Q: The target is a UTRA domain-containing protein: MLCVVLSVRMNDSAVALLGERPLPALAPGLREMAVRGIERRDAVLTWAGSPFAAVRSAPSSDLTGWECDETSFHLERFVPVDKTTDEGVPHIPEEGQRILLSQGLALALALREQVYALTPVVPVRCIVAANETNGTFRFHQIRPGEGWNVPDLDLYQSDKVLVVDIEPPGTAARP

The starting binder is: RLSFKIEKTSDGRAKNTVNDKEKVIDFKELLDIITDLYEKGEAGILGDIVLSEKAVKYAYILLKTLQ

Predicted structure:
């Protein structure tokens, strides 16, 4: 039986923040990242053609942590949101946080085709967070027994967090 | 919190898991039901699964993505 799996998990604050509004169209910079997609380098995944170009040599251990660090970026670099700055400290109002979180979800879902195109296919987790100072997006290959995010997402006290798991055909194993 | 998982098989069946409850249904039938609820802005019930209006939104988003 060939099976694809797609899942999303959110903590309570992310559910409340996103509300009932439709998923937005991707901001142009994020669309460009999604179209360019994901690149495999030996045992790790990175952004293809990365403009963040400081691709370090992957370590022999903790490949998941390495991927999360390497793929991580601030969504507000590409997504215009209202933000004030008080003595160098940014503050993003709740509507801006909602915009960032929903753009991150849209990006994760847009990556599905790129994950399906990997050879060999591997499952991928996208982790999106927003708070009063920034929005972040990161992804990593799903490896048995490994995770970057806290499993009980309601333990994130100040972050609105969502996690998208993309499991292509042939990788959707029984848990 | 909210957890959604859709498992779609090549024969057109879907297993929809919302938190800890699941329902196996034809994918097209599930999409039609969820689309109707989403367009009406309504909560709904799918077997033992109770879907809030927000849950219907995310079911719709995932199903459209997998369509």
């Amino acid at each position: 039986m060939l099976c694809v799996v797609l899942s999303v998990r959110m903590n309570d604050s992310a559910v409340a923040l996103l509300g009932e509004r439709p998923l937005p169209a991707l901001a142009p910079g994020l669309r460009e990242m999604a179209v360019r997609g994901i690149e495999r380098r030996d045992a790790v995944l990175t952004w293809a053609g990365s403009p963040f170009a400081a691709v370090r040599s992957a370590p022999s251990s903790d490949l998941t942590g390495w991927e999360c660090d390497e793929t991580s970026f601030h969504l507000e670099r590409f997504v215009p949101v209202d933000k004030t700055t008080d003595e160098g400290v940014p503050h993003i109002p709740e509507e801006g946080q909602r915009i960032l979180l929903s753009q991150g979800l849209a990006l994760a879902l847009a990556l599905r085709e790129q994950v399906y195109a990997l050879t060999p296919v591997v499952p991928v987790r996208c982790i999106v967070a927003a708070n009063e100072t920034n929005g972040t997006f990161r992804f990593h290959q799903i490896r048995p027994g490994e995770g970057w995010n806290v499993p009980d997402l309601d333990l994130y006290q100040s972050d609105k967090v969502l996690v998208v798991d993309i499991e292509p055909p042939g990788t959707a194993a029984r848990p | 919190r909210l957890s959604f998982k859709i498992e779609k098989t090549s024969d057109g069946r879907a297993k929809n898991t919302v938190n800890d409850k699941e329902k196996v249904i034809d994918f097209k039938e599930l999409l039609d039901i969820i689309t109707d609820l989403y367009e009406k802005g309504e909560a709904g019930i799918l077997g033992d699964i109770v879907l809030s209006e927000k849950a219907v939104k995310y079911a719709y988003i995932l199903l459209k993505t997998l369509q």

A: All structures and binding outcomes here are computed predictions, not measurements.

Q: Is this binder improved by Leu66Lys?

A: It appears not; predicted binding worsens sharply. In the binder's second helix, Leu66 rests against target Leu6, whereas the lysine mutant cannot be placed reliably on the target. A charge is probably unwelcome at this hydrophobic contact.

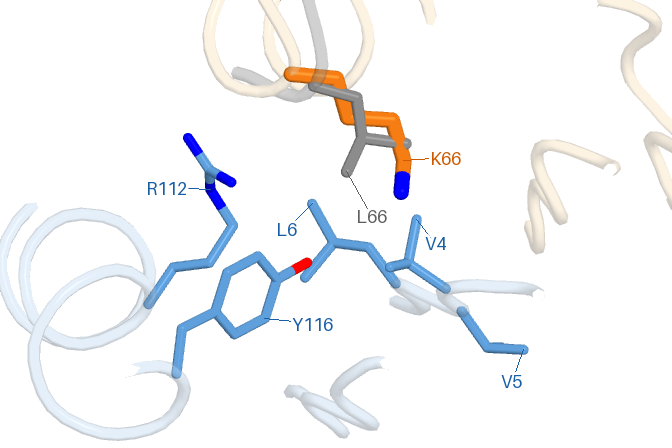
Leu66Lys is overlaid on the starting pose near target Leu6, Arg112 and Tyr116, with the old side chain gray, the new one orange and target residues blue. The close-ups each come from a single predicted structure, whose polar contacts are dashed; some don't hold up in repeat predictions, and the text doesn't count them.

Q: Would Thr9Tyr with Lys54Leu make it bind any differently?

A: Yes, much more strongly in the prediction, and this mutant becomes the running best. On the binder's first strand, Thr9 touches target Met1, and the larger tyrosine also reaches target Cys3. In the second helix, Leu54 keeps the lysine's contact with target Gly19 and adds target Glu20, which binder Glu53 now touches too. Broader packing may explain the gain, but neither substitution can be credited alone.

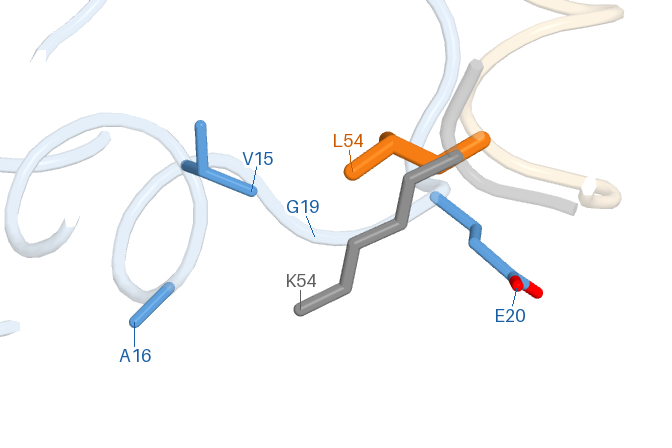
Lys54Leu is shown beside target Val15, Gly19 and Glu20.

Q: Does the mutant with Tyr9Leu and Ser10Lys show enhanced affinity over the running best?

A: No, predicted affinity is greatly diminished. Leucine still meets target Met1 and Cys3. In the adjoining loop, however, binder Ser10 shares a backbone hydrogen bond with target Leu2, while lysine merely touches that residue. Binder Asp11 also loses target Met1. The lost bond could matter, as could the missing aromatic ring.

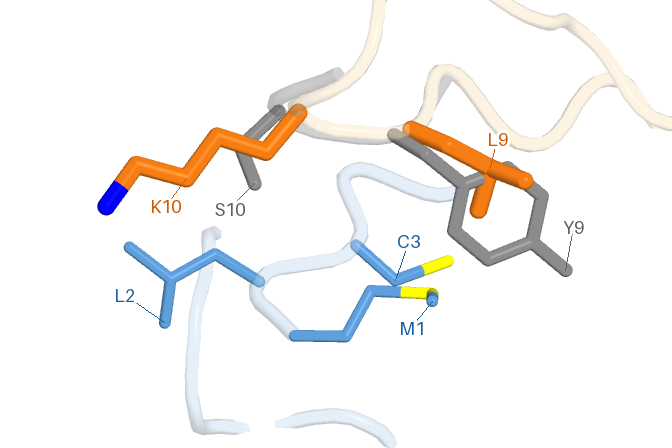
Tyr9Leu and Ser10Lys appear with target Met1, Leu2 and Cys3.

Q: Which direction does binding move with Arg1Met?

A: Upward, by a large predicted margin, so the substitution is carried forward. At the binder's tip, arginine forms salt bridges with target Asp152 and Asp154. Methionine gives these up but keeps a backbone hydrogen bond to target Asp12, adds one to Asp154, and lies against target Asn11 and Leu153. A flexible nonpolar side chain seems to fit better here, despite the acidic neighbors.

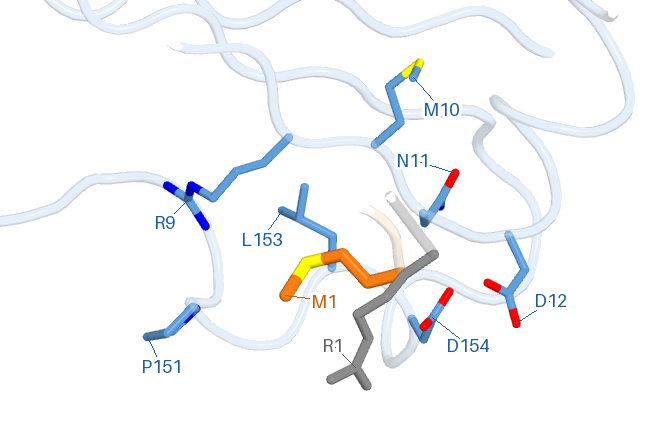
Arg1Met is shown among target Asn11, Asp12, Leu153 and Asp154.

Q: Would a mutant with Leu2Ile, Phe4Glu and Glu53Gln bind more weakly than the running best, or more strongly?

A: Far more weakly, the prediction suggests, with no dependable bound arrangement. In the running best, strand residues Leu2 and Phe4 pair with the backbones of target Met10 and Val8, their side chains touching target Val15 and Met10, respectively. Binder Glu53 sits against target Glu20. A charge at position 4, beside nonpolar residues, is a plausible culprit, though the other substitutions may contribute.

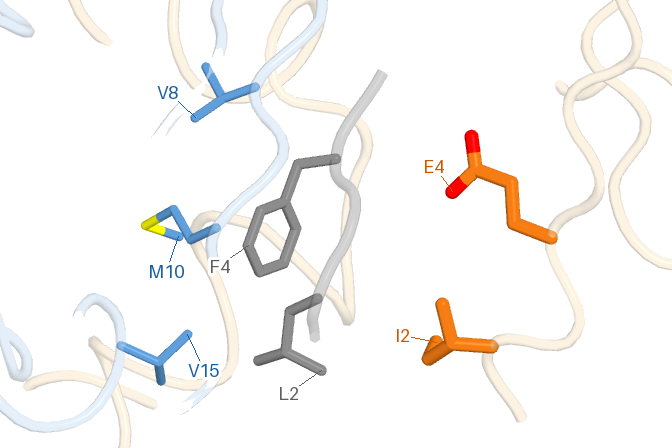
Leu2Ile and Phe4Glu are overlaid on the earlier pose near target Val8, Met10 and Val15.

Q: Is the binder improved by Ile6Leu?

A: It appears not; modelled binding falls steeply. Either residue hydrogen-bonds to the backbone of target Leu6. Some contacts form elsewhere, but binder Phe4 loses target Met10 and binder Glu53 loses its packing with target Glu20. Isoleucine branches close to the backbone, which favors strands, so it may hold this segment in better shape.

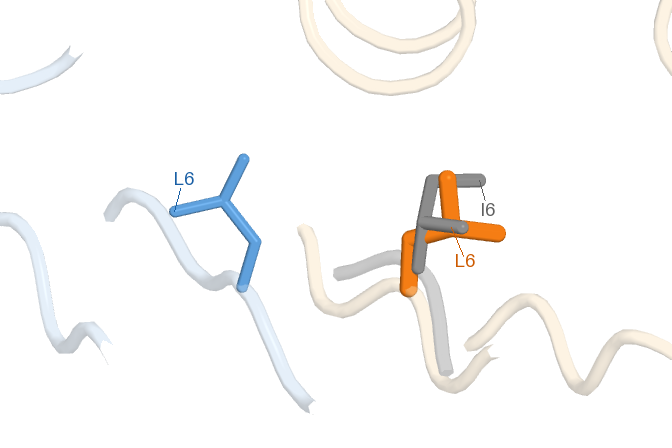
Ile6Leu is shown next to target Leu6.

Q: Would Ser3Glu with Lys5Val bind any differently from the running best?

A: No, predicted binding is essentially the same, and neither is kept. Both lie on the first strand. Glutamate touches target Arg9 as serine does, without forming a salt bridge. Valine retains the lysine's contact with target Ser7 but loses target Val5.

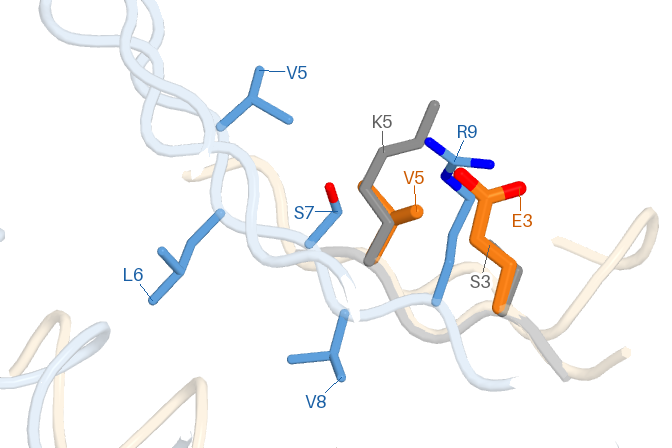
Ser3Glu and Lys5Val appear alongside target Val5, Ser7 and Arg9.

Q: Does combining Phe4Ser, Glu53Arg and Leu66Tyr enhance affinity?

A: No, computed affinity is much diminished, and no convincing complex emerges. The replaced residues touch target Met10, Glu20 and Leu6, respectively. Arginine should suit the acidic Glu20, so suspicion falls on the small, polar serine in the strand or the bulky tyrosine in the helix, but their effects cannot be separated.

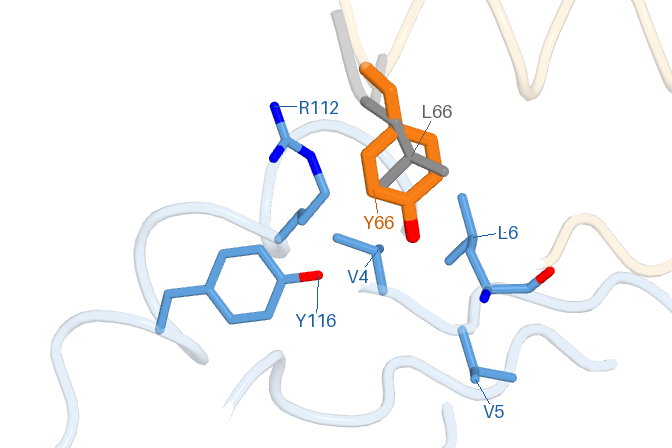
Leu66Tyr is shown near target Leu6, Arg112 and Tyr116.

Q: Which way does binding move with Met1Phe?

A: Downward, according to the prediction. Phenylalanine keeps the contact with target Leu153 and the bond to Asp12, but trades target Asn11 for Arg9 and loses the backbone hydrogen bond to Asp154. The rigid ring may keep the binder's tip from settling as it does with methionine.

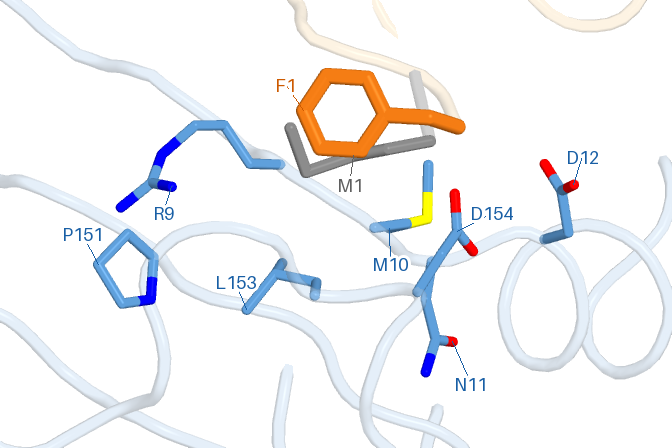
Met1Phe appears among target Arg9, Asp12, Leu153 and Asp154.

Q: Would the Lys5Phe mutant bind more weakly or more strongly?

A: It is expected to bind far more weakly. Lysine lies across Val5 and Ser7 of the target strand, while phenylalanine keeps Ser7, leaves Val5 and reaches target Arg174. The earlier mutant carrying Lys5Val loses the same contact without a penalty, so the ring's bulk is the likelier problem.

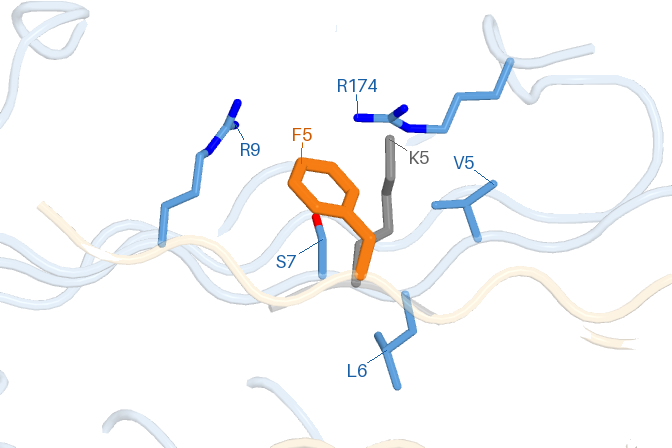
Lys5Phe is shown with target Val5, Ser7 and Arg174.

Q: Is the binder improved by Ser3Asp, Leu54Pro and Lys57Gly together?

A: It appears not; predicted binding worsens. Aspartate still touches target Arg9, and proline rests on target Val15 and Gly19, which leucine only grazes in the running best. Glycine loses the lysine's hydrogen bonds to the backbones of target Gly19 and Arg21. Proline and glycine also tend to destabilize helices, so the second helix itself may suffer.

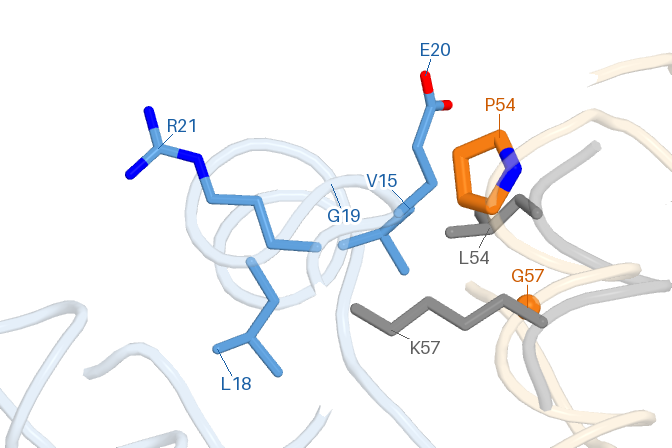
Leu54Pro and Lys57Gly appear beside target Val15, Gly19, Glu20 and Arg21.

Q: Would Asn19Gly leave the binder binding any differently?

A: Yes, much more weakly in the model. Neither residue at this binder loop position makes lasting contact with the target, so direct contacts offer no explanation. Elsewhere, binder Phe4 and Glu53 lose their packing against target Met10 and Glu20, while binder Leu62 gains target Val8. Glycine might loosen the fold behind the interface.

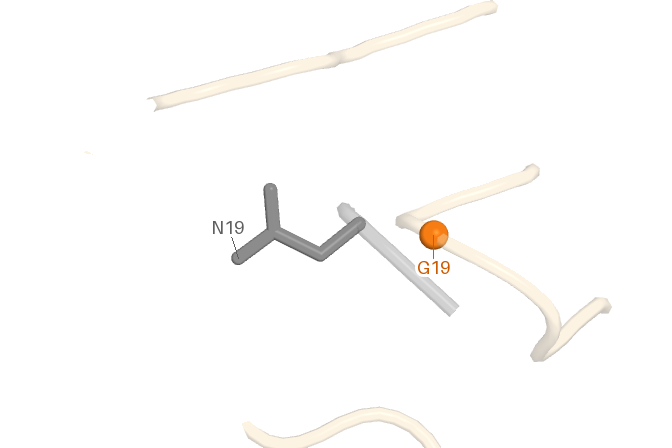
Asn19Gly is shown with no target residue near enough to draw.

Q: Does the mutant with Phe4Val, Glu53Lys and Leu54Ser show enhanced affinity?

A: Yes, predicted affinity is enhanced, and it becomes the running best. Lysine replaces a like-charge pairing with a salt bridge to target Glu20. Valine, a good strand former, keeps the backbone bond to target Val8 but loses target Met10, and serine only brushes target Val15. Binder Tyr58 gains contacts with target Val8 and Leu105. The charge reversal is an appealing explanation, though no mutant isolates it.

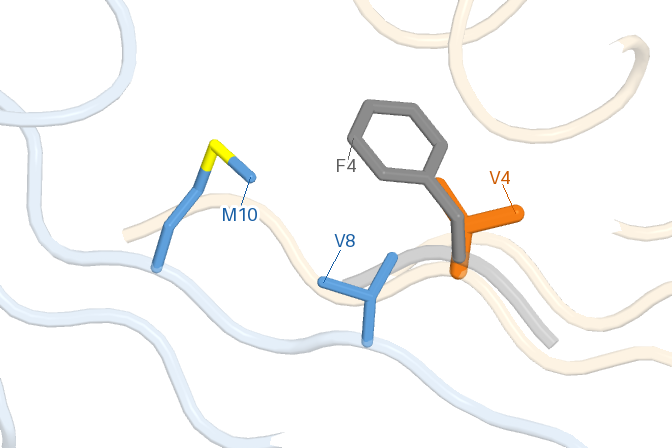
Phe4Val is shown beside target Val8 and Met10.

Q: Which direction does binding move with Lys5His, Ile6Ser and Lys57Thr?

A: Downward, as computed. Histidine preserves the contacts with target Val5 and Ser7, and serine the backbone bond to target Leu6. Threonine touches target Glu20 but lacks the lysine's bonds to target Gly19 and Arg21, and binder Lys53 loses its salt bridge. A looser hold on this target loop may be responsible, perhaps along with a less stable binder strand.

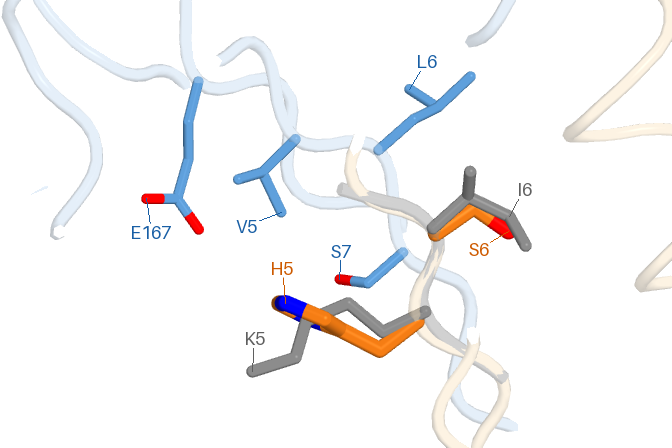
Lys5His and Ile6Ser appear with target Val5, Leu6 and Ser7.

Q: Would Ile6Val with Thr65Gly bind more weakly than the running best, or more strongly?

A: Probably neither; the predictions are roughly equal, so the running best stands. Valine, branched like isoleucine, keeps the backbone bond to target Leu6. Near the second helix's end, glycine gives up threonine's packing against target Leu6 and Arg112 but retains the backbone bond to Arg112. New contacts, including binder Ile61 with target Leu109, may compensate.

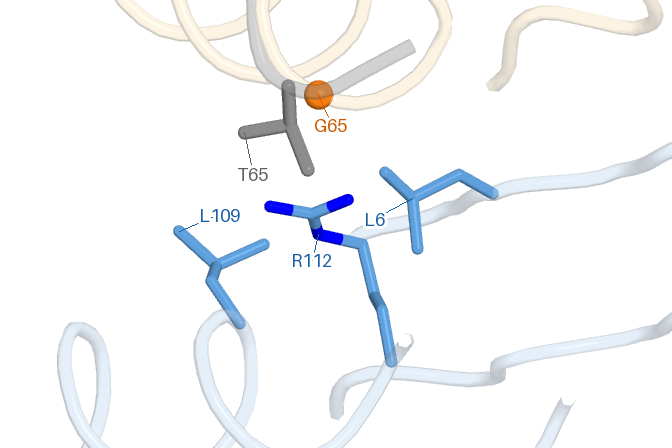
Thr65Gly is shown near target Leu6, Leu109 and Arg112.

Q: Is the binder improved by Met1Leu?

A: It appears not; predicted binding hardly changes, and methionine stays. Leucine makes the same backbone hydrogen bonds to target Asp12 and Asp154 and the same contact with target Leu153, suggesting that a similarly sized nonpolar chain serves equally well.

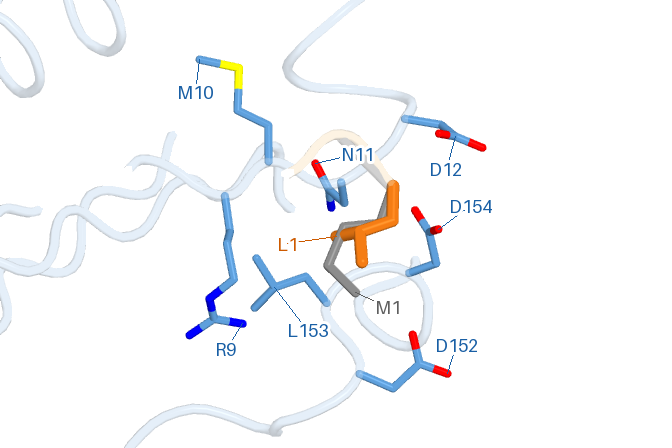
Met1Leu appears among target Asp12, Leu153 and Asp154.

Q: Would Ser3Tyr make any difference to binding?

A: No, essentially none is predicted, and serine stays. Tyrosine keeps the contact with target Arg9 and adds target Ser7, while binder Met1 also reaches that arginine. Extra contact here seems to bring little benefit.

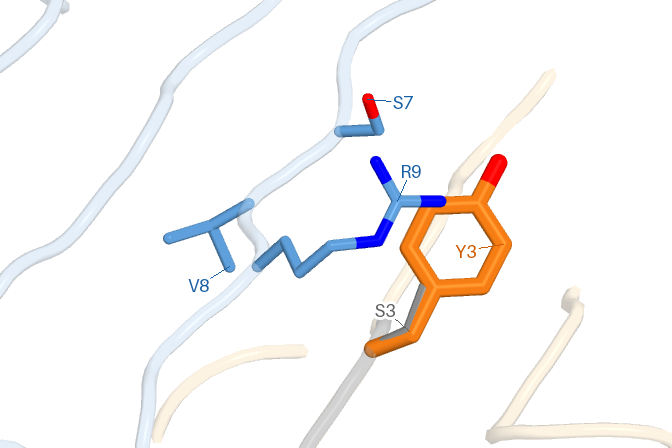
Ser3Tyr is shown alongside target Ser7, Val8 and Arg9.

Q: Which design is best overall?

A: The one carrying Arg1Met, Phe4Val, Thr9Tyr, Glu53Lys and Lys54Ser, which is predicted to bind far better than the start and gives a confidently modelled interface. Its sequence is: MLSVKIEKYSDGRAKNTVNDKEKVIDFKELLDIITDLYEKGEAGILGDIVLSKSAVKYAYILLKTLQ

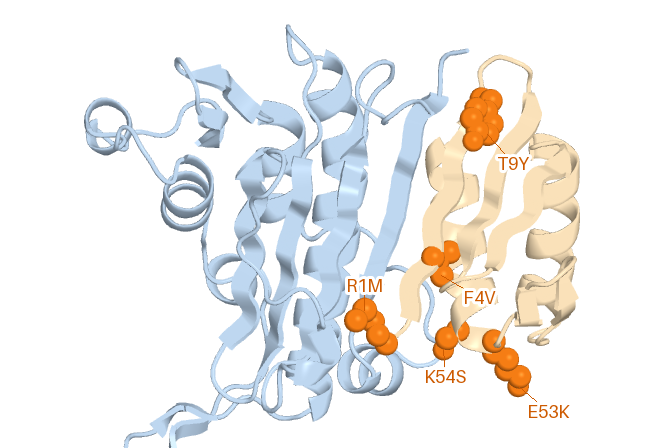
The whole final complex shows the target in pale blue, the binder in pale orange and the side chains that differ from the start as orange spheres.

Q: What does this target want from a binder?

A: The predictions favor a strand whose positions 2, 4, 6 and 8, followed by loop position 10, pair with the backbones of target Met10, Val8, Leu6, Val4 and Leu2. On the binder, they favor methionine or leucine at 1 and isoleucine, or perhaps valine, at 6. Valine at 4 and tyrosine at 9 belong to favorable combinations, while position 3 seems tolerant.

From the second helix, they favor lysine at 53 facing target Glu20, lysine at 57 bonding to the same loop's backbone, and hydrophobic side chains at 58, 61, 62 and 66 covering target Met10, Leu23 and Leu6.

They disfavor phenylalanine at binder positions 1 or 5, leucine at 6, glycine at 19 and lysine at 66. Less certainly, since these occur only in combinations, they also argue against polar residues at 4 or 6, lysine at 10, and proline at 54 or glycine at 57.